# Reading a nanobody's interface with toxin CcdB, mutant by mutant

The target was toxin CcdB: MRHLDVCINPDAAGSPDHPVPYLLVVQGDHVEVATSRVVIPLARLHPGSPVARELTPVVEVAGERLVVMSPLIAGIPVRDIGPAVASLTERHSEIRRAIDVLTGDF

The starting nanobody was: EVQLVESGGGLVQPGRSLTLSCAASGSTDRYPFMGWYRQAPGKQRELVAAIYLDIIDYADSVKGRFTISRDNAKNSIYLQMNSLRPEDTALYYCARVGSRNIGKVYWGQGTQVTVSS

A model of the two together, with the target as the first chain:
Amino acid sequence: MRHLDVCINPDAAGSPDHPVPYLLVVQGDHVEVATSRVVIPLARLHPGSPVARELTPVVEVAGERLVVMSPLIAGIPVRDIGPAVASLTERHSEIRRAIDVLTGDF
Amino acid sequence: EVQLVESGGGLVQPGRSLTLSCAASGSTDRYPFMGWYRQAPGKQRELVAAIYLDIIDYADSVKGRFTISRDNAKNSIYLQMNSLRPEDTALYYCARVGSRNIGKVYWGQGTQVTVSS
Repeated sequence: MRHLDVCINPDAAGSPDHPVPYLLVVQGDHVEVATSRVVIPLARLHPGSPVARELTPVVEVAGERLVVMSPLIAGIPVRDIGPAVASLTERHSEIRRAIDVLTGDF
Repeated sequence: EVQLVESGGGLVQPGRSLTLSCAASGSTDRYPFMGWYRQAPGKQRELVAAIYLDIIDYADSVKGRFTISRDNAKNSIYLQMNSLRPEDTALYYCARVGSRNIGKVYWGQGTQVTVSS
């Protein structure tokens, strides 16, 4: 799995109502940690939900609007991360901005 | 370990109100995702209302009638359900994203709401 890969959340497999269908990998590709990845959960929104904020931008994956839940950024075991099914590399500036806001905007 | 306990369900007439409560035991983050879901017989479970940070999300079918709120001191969320309709009949679940294992969602056992004459 690579930087900005959108991975299946195994806890959500087969459940279309699960609030967190995907995990976004935000760990840099050059970071050599074999057993864990730094991820941000992607949460489902309903139509008409509030507009995106810089801290929690809204992205689209497989036709779904999802919130990048940046304050829940965490390192988790690789075994708890499913296969990559998309990438947010075209949204990298928004994701980077969310992390900058989270960590003090330096 | 987080345990979620829902309460406040019952049988009510159309047009009446109920308040659901969901208490979480154990440690919680300052900014958890918590929400209410419901499942009617023969249907998939659907989101009713959720809180993440200061963002509040409602299903269109309940917007204007239901209000989600949080009491951090009691480690609880509430769902105020006004103008109840027969189609609101369902088993209502509380859900929460885990703070230590952020991909893990915890579910309560559910509380039944029945709206009928």

All structures and outcomes here were computed by a prediction model, not measured, and real binding may differ.

## Tyr52Met

Under Tyr52Met, the interface was predicted to become stronger. In the binder's CDR2 loop, Tyr52 had rested against the target's Met69. Methionine kept that contact and added Val67, while the binder's Asp57 settled against the target's Leu45. A flexible, nonpolar chain probably reached more of this greasy patch. The change was kept.

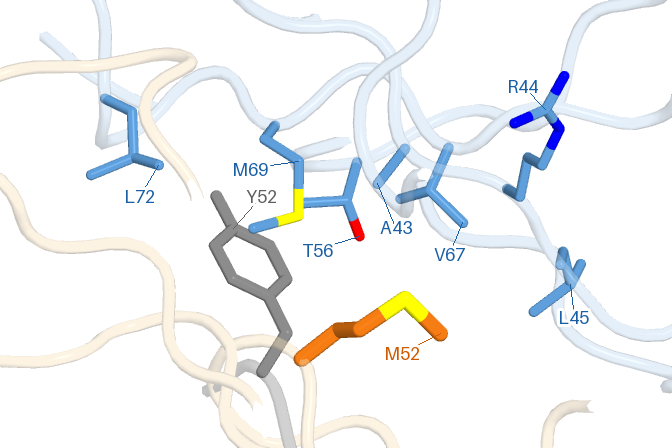
Tyr52Met, with the old side chain gray, the new one orange and target residues, including Val67 and Met69, blue. The close-ups each come from a single predicted structure, whose polar contacts are dashed; the text follows the consensus of the predictions, so the two can differ.

## Tyr58Pro/Ile102Thr

Our model estimated that Tyr58Pro/Ile102Thr diminished binding relative to the best design so far. In CDR2, proline lost tyrosine's faint contact with the target's His46. In CDR3, threonine retained the target's Pro41 and Ala74 but traded Ile76 for Leu72, hydrogen bonding to its backbone. The binder also shifted. Either proline's backbone restraint or threonine's polarity could have been costly, and both changes were dropped.

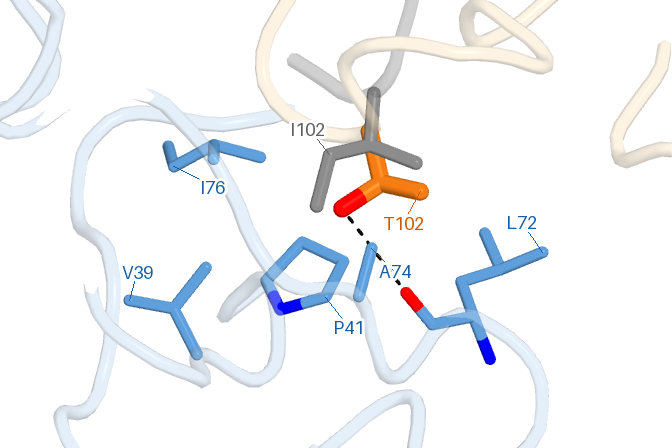
Ile102Thr beside the target's Pro41, Leu72, Ala74 and Ile76.

## Met52Trp/Arg100Ser

The Met52Trp/Arg100Ser mutant boosted predicted affinity. Where methionine had touched the target's Val67 and Met69, tryptophan spread across Pro19, Val20, Ala43, Leu45, Met69 and Leu72. The binder's framework residue Tyr37 also gained a hydrogen bond to the backbone of the target's Asp17.

Position 100, in CDR3, made no lasting contact before or after. A broad ring covering nonpolar surface is therefore the more visible explanation, though the two changes were not tested apart. Both were carried forward.

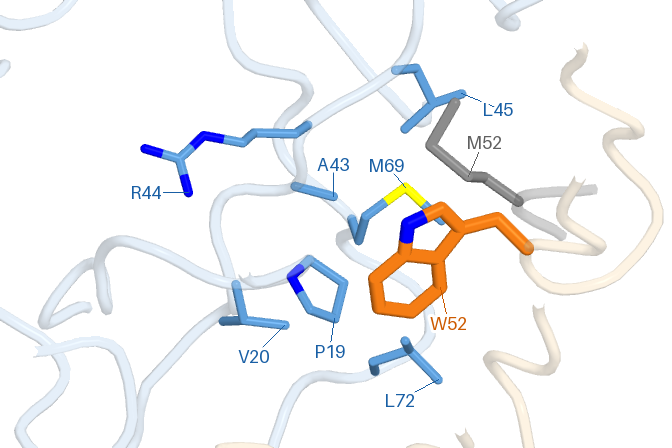
Met52Trp among the target's Pro19, Val20, Ala43, Leu45, Met69 and Leu72.

## Asp57Tyr

The computed effect of Asp57Tyr on binding was negative. This CDR2 aspartate had lain against the target's Leu45 and His46, hydrogen bonding to Ser49 and to both the backbone and side chain of His46. Tyrosine only grazed Leu45 and Pro47, and the binder moved. Its long ring apparently could not replace a compact hydrogen bond acceptor, so aspartate stayed.

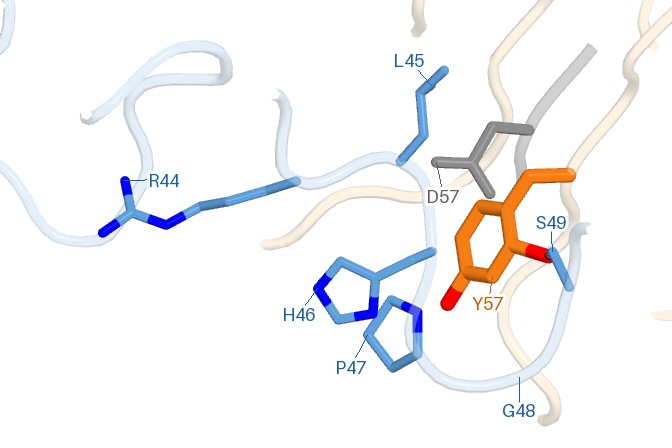
Asp57Tyr near the target's Leu45, His46, Pro47 and Ser49.

## Phe33Ile

Under Phe33Ile, the modelled interface became weaker. In CDR1, phenylalanine had leaned on the target's Pro19, whereas isoleucine met Met69 and Leu72. The binder repositioned, its Trp52 leaving the target's Pro19 and its Tyr37 losing the hydrogen bond to Asp17. Aromatic faces pair well with proline rings, which may explain the preference. The change was discarded.

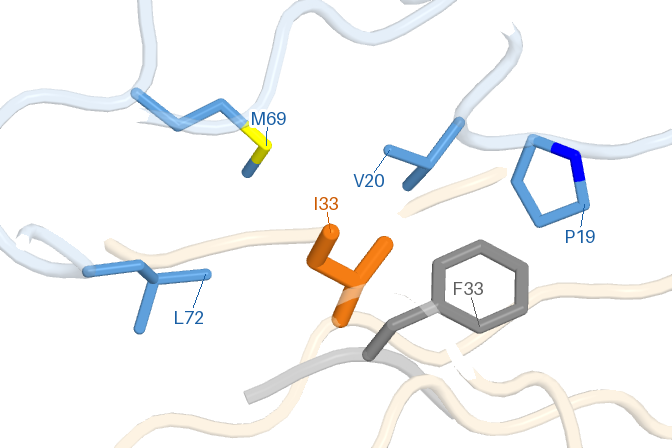
Phe33Ile with the target's Pro19, Val20, Met69 and Leu72.

## Asp57Leu

Our model estimated that Asp57Leu greatly diminished binding. Leucine resembles aspartate in shape, but its side chain cannot hydrogen bond. The bonds to the target's His46 and Ser49 gave way to simple contact with Ser49, and the binder shifted, taking its Phe33 off the target's Pro19. This suggested that polarity mattered here as well as size. Asp57 remained.

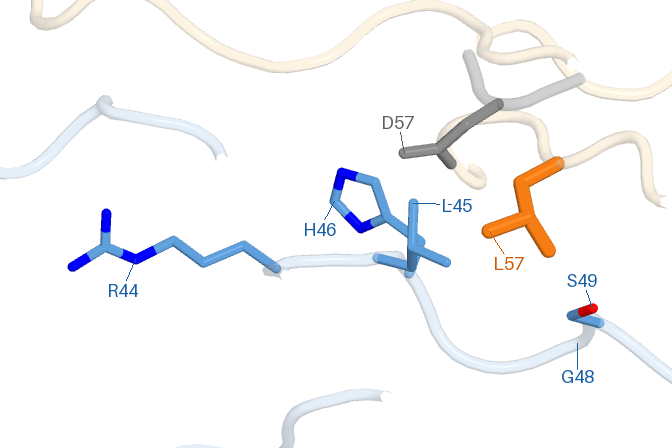
Asp57Leu beside the target's Leu45, His46 and Ser49.

## Gly103Thr

The Gly103Thr change was predicted to boost affinity. This CDR3 glycine had offered only a backbone hydrogen bond to the target's Asn9. Threonine preserved it and added side-chain contact with Leu23. As the binder resettled, its Val97 met the target's Pro19 and Val20, although its Trp52 left Pro19. Reaching Leu23, and perhaps stiffening the loop, plausibly helped. This mutant became the best design so far.

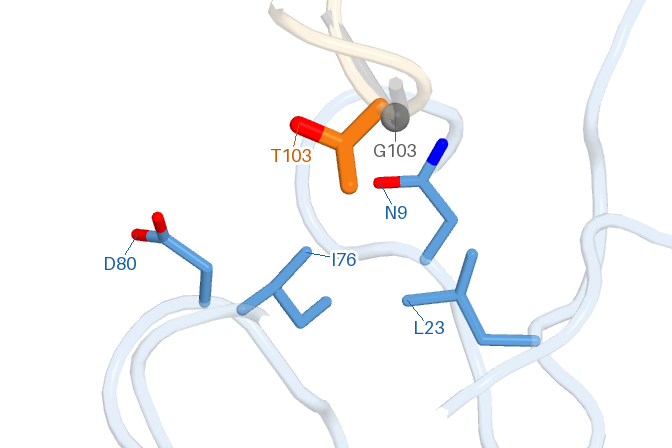
Gly103Thr with the target's Asn9, Leu23, Ile76 and Asp80.

## Leu53Trp/Asp57Ile

The expected effect of Leu53Trp/Asp57Ile on binding was strongly negative. In CDR2, Trp53 kept leucine's contact with the target's Pro71 but lost Met69. Ile57 gave up the hydrogen bonds to the target's His46 and touched Pro50 instead, with the binder sitting differently. Losing aspartate was a likely cause, given the earlier mutants, but the bulkier residue at 53 may have contributed. Neither change was kept.

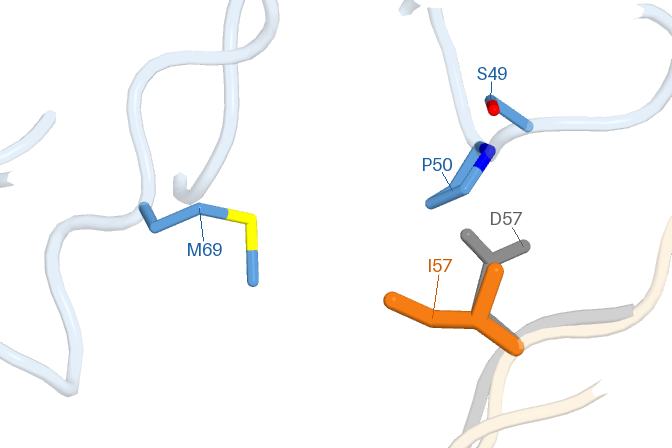
Asp57Ile near the target's Ser49, Pro50 and Met69, with the old binder overlaid on the new pose.

## Phe33Ile, with Thr103 in place

Under Phe33Ile, now made alongside the binder's Thr103, the interface was again predicted to weaken. Phenylalanine had spanned the target's Pro19 and Leu45, while isoleucine reached only Met69. This time the binder held its position, which pointed more directly to the ring's own contacts as the reason. Phe33 was retained.

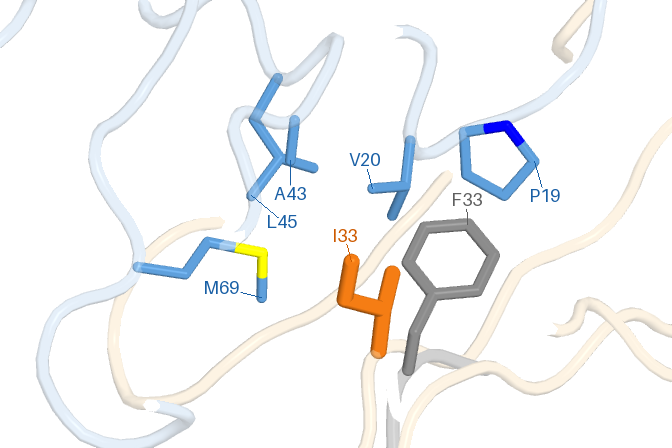
Phe33Ile among the target's Pro19, Leu45 and Met69.

## Ile55Met/Thr103Gly

Our model estimated that Ile55Met/Thr103Gly reduced binding. In CDR2, Ile55 had nestled against the target's Leu45, Pro47 and Met69, and methionine held only Met69. Glycine at 103 kept the backbone bond to the target's Asn9 but surrendered Leu23. Undoing the earlier threonine gain probably cost something, leaving methionine's share unclear. Both changes were set aside.

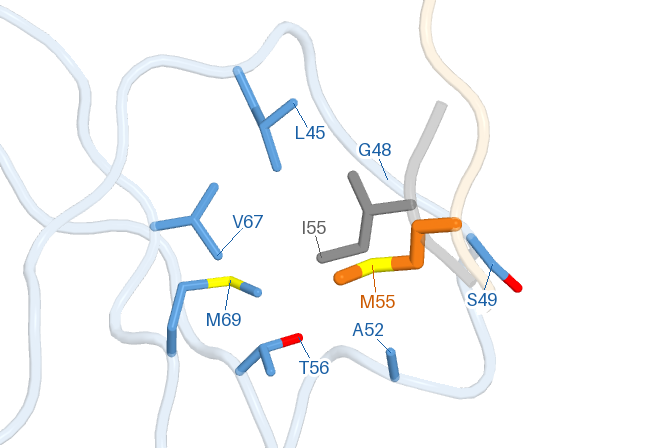
Ile55Met near the target's Leu45, Val67 and Met69.

## Trp52Leu

The Trp52Leu change compromised predicted affinity. In the best design so far, tryptophan covered the target's Val20, Pro41, Ala43, Leu45, Met69 and Leu72. Leucine, like the original tyrosine, touched only Met69, and the binder's Asp57 lost its bond to the side chain of the target's His46. Being nonpolar seemed insufficient without the reach to cover this patch. Tryptophan stayed.

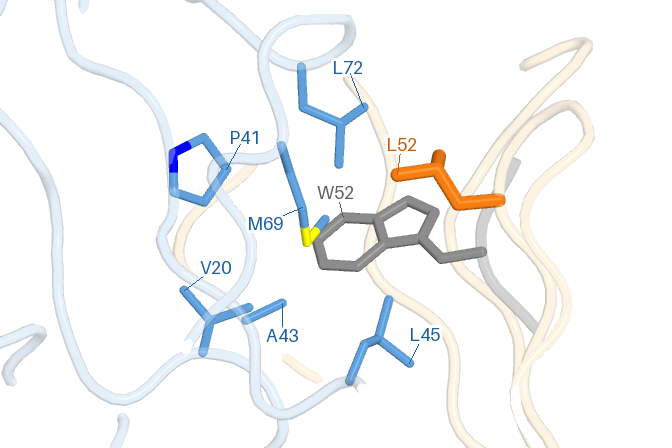
Trp52Leu against the target's Val20, Pro41, Ala43, Leu45, Met69 and Leu72.

## Phe33His

The modelled effect of Phe33His on binding was sharply negative. Histidine still met the target's Pro19 but no longer Leu45, and the binder's Ile55 came away from the target's Leu45 and Pro47. A smaller, more polar ring was probably a poor partner for these hydrocarbon side chains. Taken with Phe33Ile, this suggested a need for both a flat ring and a greasy surface. The change was rejected.

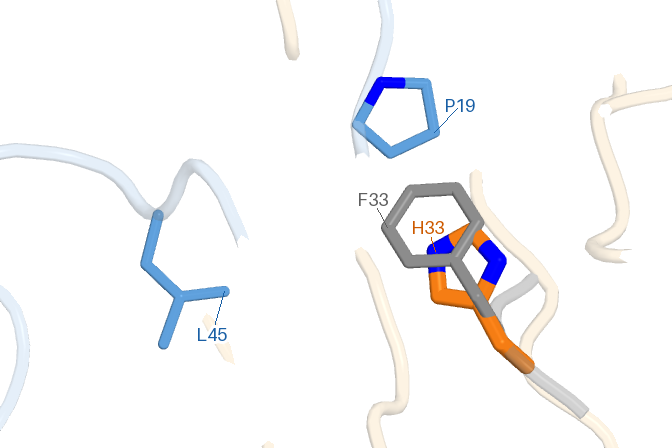
Phe33His beside the target's Pro19 and Leu45.

## Asp57Trp/Lys104Tyr

Under Asp57Trp/Lys104Tyr, the computed interface became much weaker. Trp57 lay against the target's Leu45 and Ser49 without aspartate's hydrogen bonds to His46. In CDR3, Tyr104 touched the target's Asp11 and made a backbone hydrogen bond to it, but lysine's salt bridge was gone. The binder also moved. Removing either charged side chain could have hurt, and neither change was adopted.

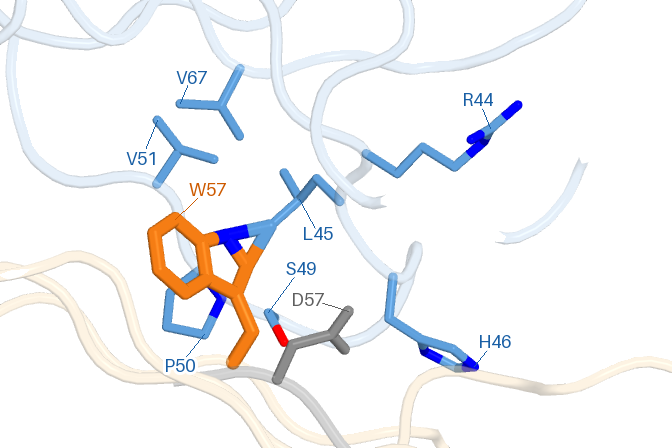
Asp57Trp with the target's Leu45, His46 and Ser49.

## Asp54Glu

Our model estimated that Asp54Glu left binding about the same. The CDR2 aspartate had formed a salt bridge with the target's Arg53, whereas the longer glutamate found no stable partner. That bridge may have been worth little, as is common when water competes for the charges. With no clear gain, Asp54 stayed.

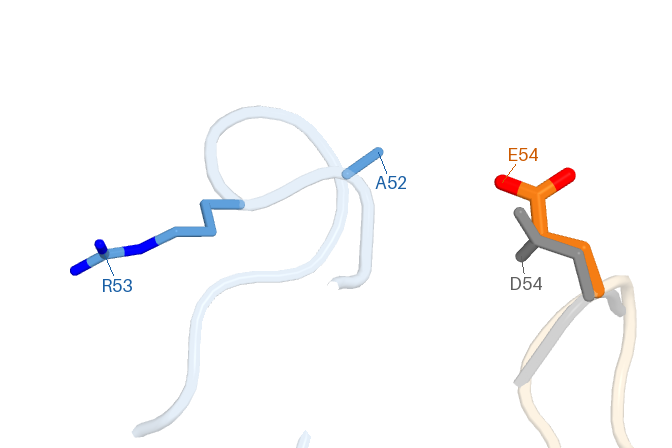
Asp54Glu near the target's Ala52 and Arg53.

## Thr103His

The Thr103His change was predicted to leave affinity essentially intact. Histidine preserved the backbone bond to the target's Asn9 and the contact with Leu23, and extended to Ile76 and Asp80, hydrogen bonding to the latter. Other contacts were reshuffled, with the binder's Val97 losing the target's Pro19 and Val20. Gains and losses may have cancelled, or reaching Leu23 may have been what counted. Threonine was retained.

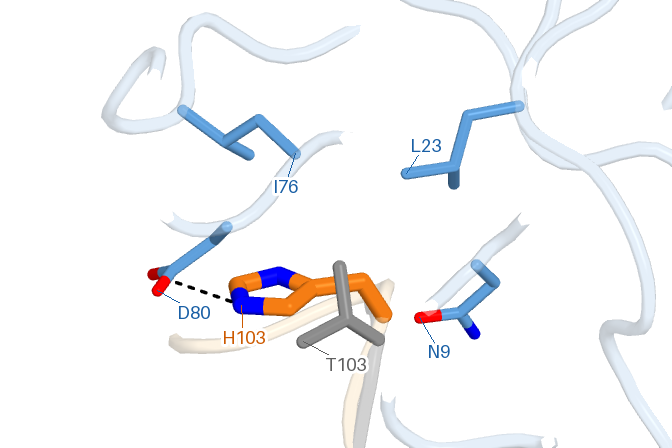
Thr103His among the target's Asn9, Leu23, Ile76 and Asp80.

## Ala50Ser

The predicted effect of Ala50Ser on binding was negative. Both residues at this CDR2 position merely brushed the target's Leu45. With serine, however, the binder's Trp52 and Ile55 both lost contact with that leucine, and Ile55 also left the target's Pro47. A hydroxyl at the edge of a nonpolar cluster may have unsettled its neighbours. Alanine stayed.

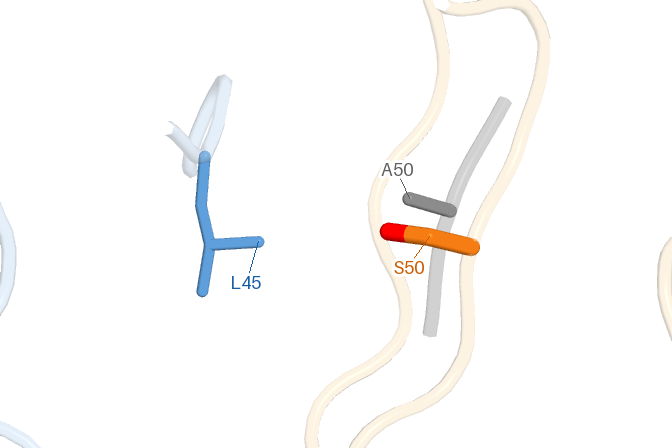
Ala50Ser next to the target's Leu45.

## Ile56Thr

Under Ile56Thr, the interface was expected to become weaker. This CDR2 isoleucine had skimmed the target's His46, Pro47 and Gly48, and threonine sat just as lightly by Ser49 and Pro50. Such faint contacts explain little. The cost may have been indirect, since the binder's neighbouring Ile55 lost the target's Leu45 and Pro47. The change was dropped.

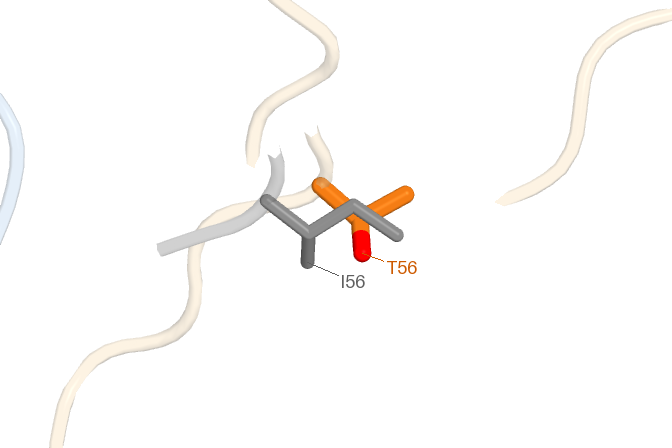
Ile56Thr, with no target residue close enough to be drawn.

## Val105His

Our model estimated that Val105His severely diminished binding. In CDR3, valine had tucked against the target's His18 and Pro19 while its backbone bonded to Asp11. Histidine kept that bond and the His18 contact and added hydrogen bonds to Asp11 and His18, but lost Pro19. The new bonds perhaps could not repay the lost packing and the cost of stripping water from a polar ring. Valine remained.

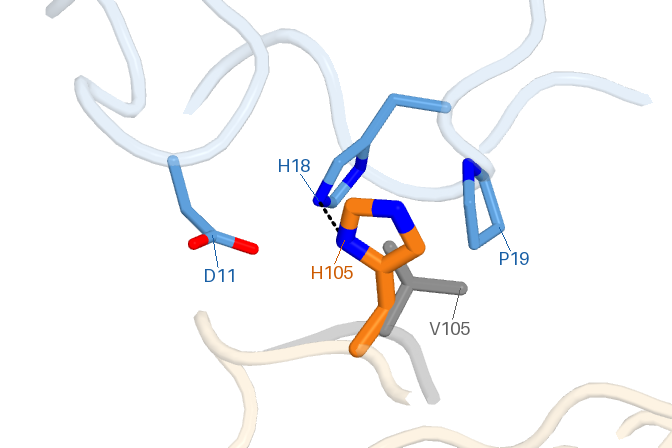
Val105His with the target's Asp11, His18 and Pro19.

## Tyr52Trp/Arg100Ser/Gly103Thr

The best design overall carried Tyr52Trp/Arg100Ser/Gly103Thr. It was predicted to bind far better than the starting nanobody, and its interface was modelled with confidence.

Its sequence was: EVQLVESGGGLVQPGRSLTLSCAASGSTDRYPFMGWYRQAPGKQRELVAAIWLDIIDYADSVKGRFTISRDNAKNSIYLQMNSLRPEDTALYYCARVGSSNITKVYWGQGTQVTVSS

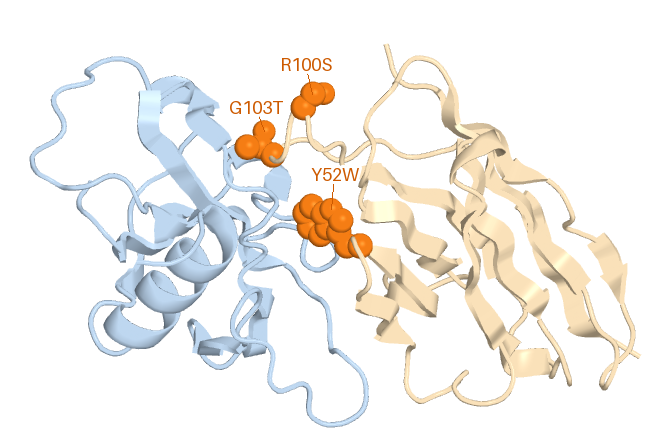
The whole final complex, with the target pale blue, the binder pale orange and the side chains of Tyr52Trp/Arg100Ser/Gly103Thr as orange spheres.

## What CcdB wants from a binder

The predictions favored broad nonpolar coverage of the target's surface around Pro19, Val20, Leu45, Met69 and Leu72. On the binder, that meant a large tryptophan at 52, a nonpolar aromatic ring at 33 and a compact valine at 105, with Leu53, Ile55, Val97 and Ile102 adding hydrophobic contacts. Position 103 did better with a side chain that reached the target's Leu23, and threonine and histidine served about equally.

Among polar contacts, the predictions most clearly favored the binder's Asp57 hydrogen bonding to the target's His46, as every mutant that replaced it fared worse. The binder's Arg45 and Lys104 formed salt bridges with the target's Asp17 and Asp11, respectively, though neither was tested alone. The bridge from the binder's Asp54 appeared dispensable.

The changes to avoid, by these predictions, were bulky or greasy replacements at binder position 57, a smaller side chain at 52, isoleucine at 33, and histidine at 33 or 105. Even the peripheral Ala50 and Ile56 were better left nonpolar, and extra hydrogen bonds were no guarantee of improvement when they came at the expense of hydrophobic packing.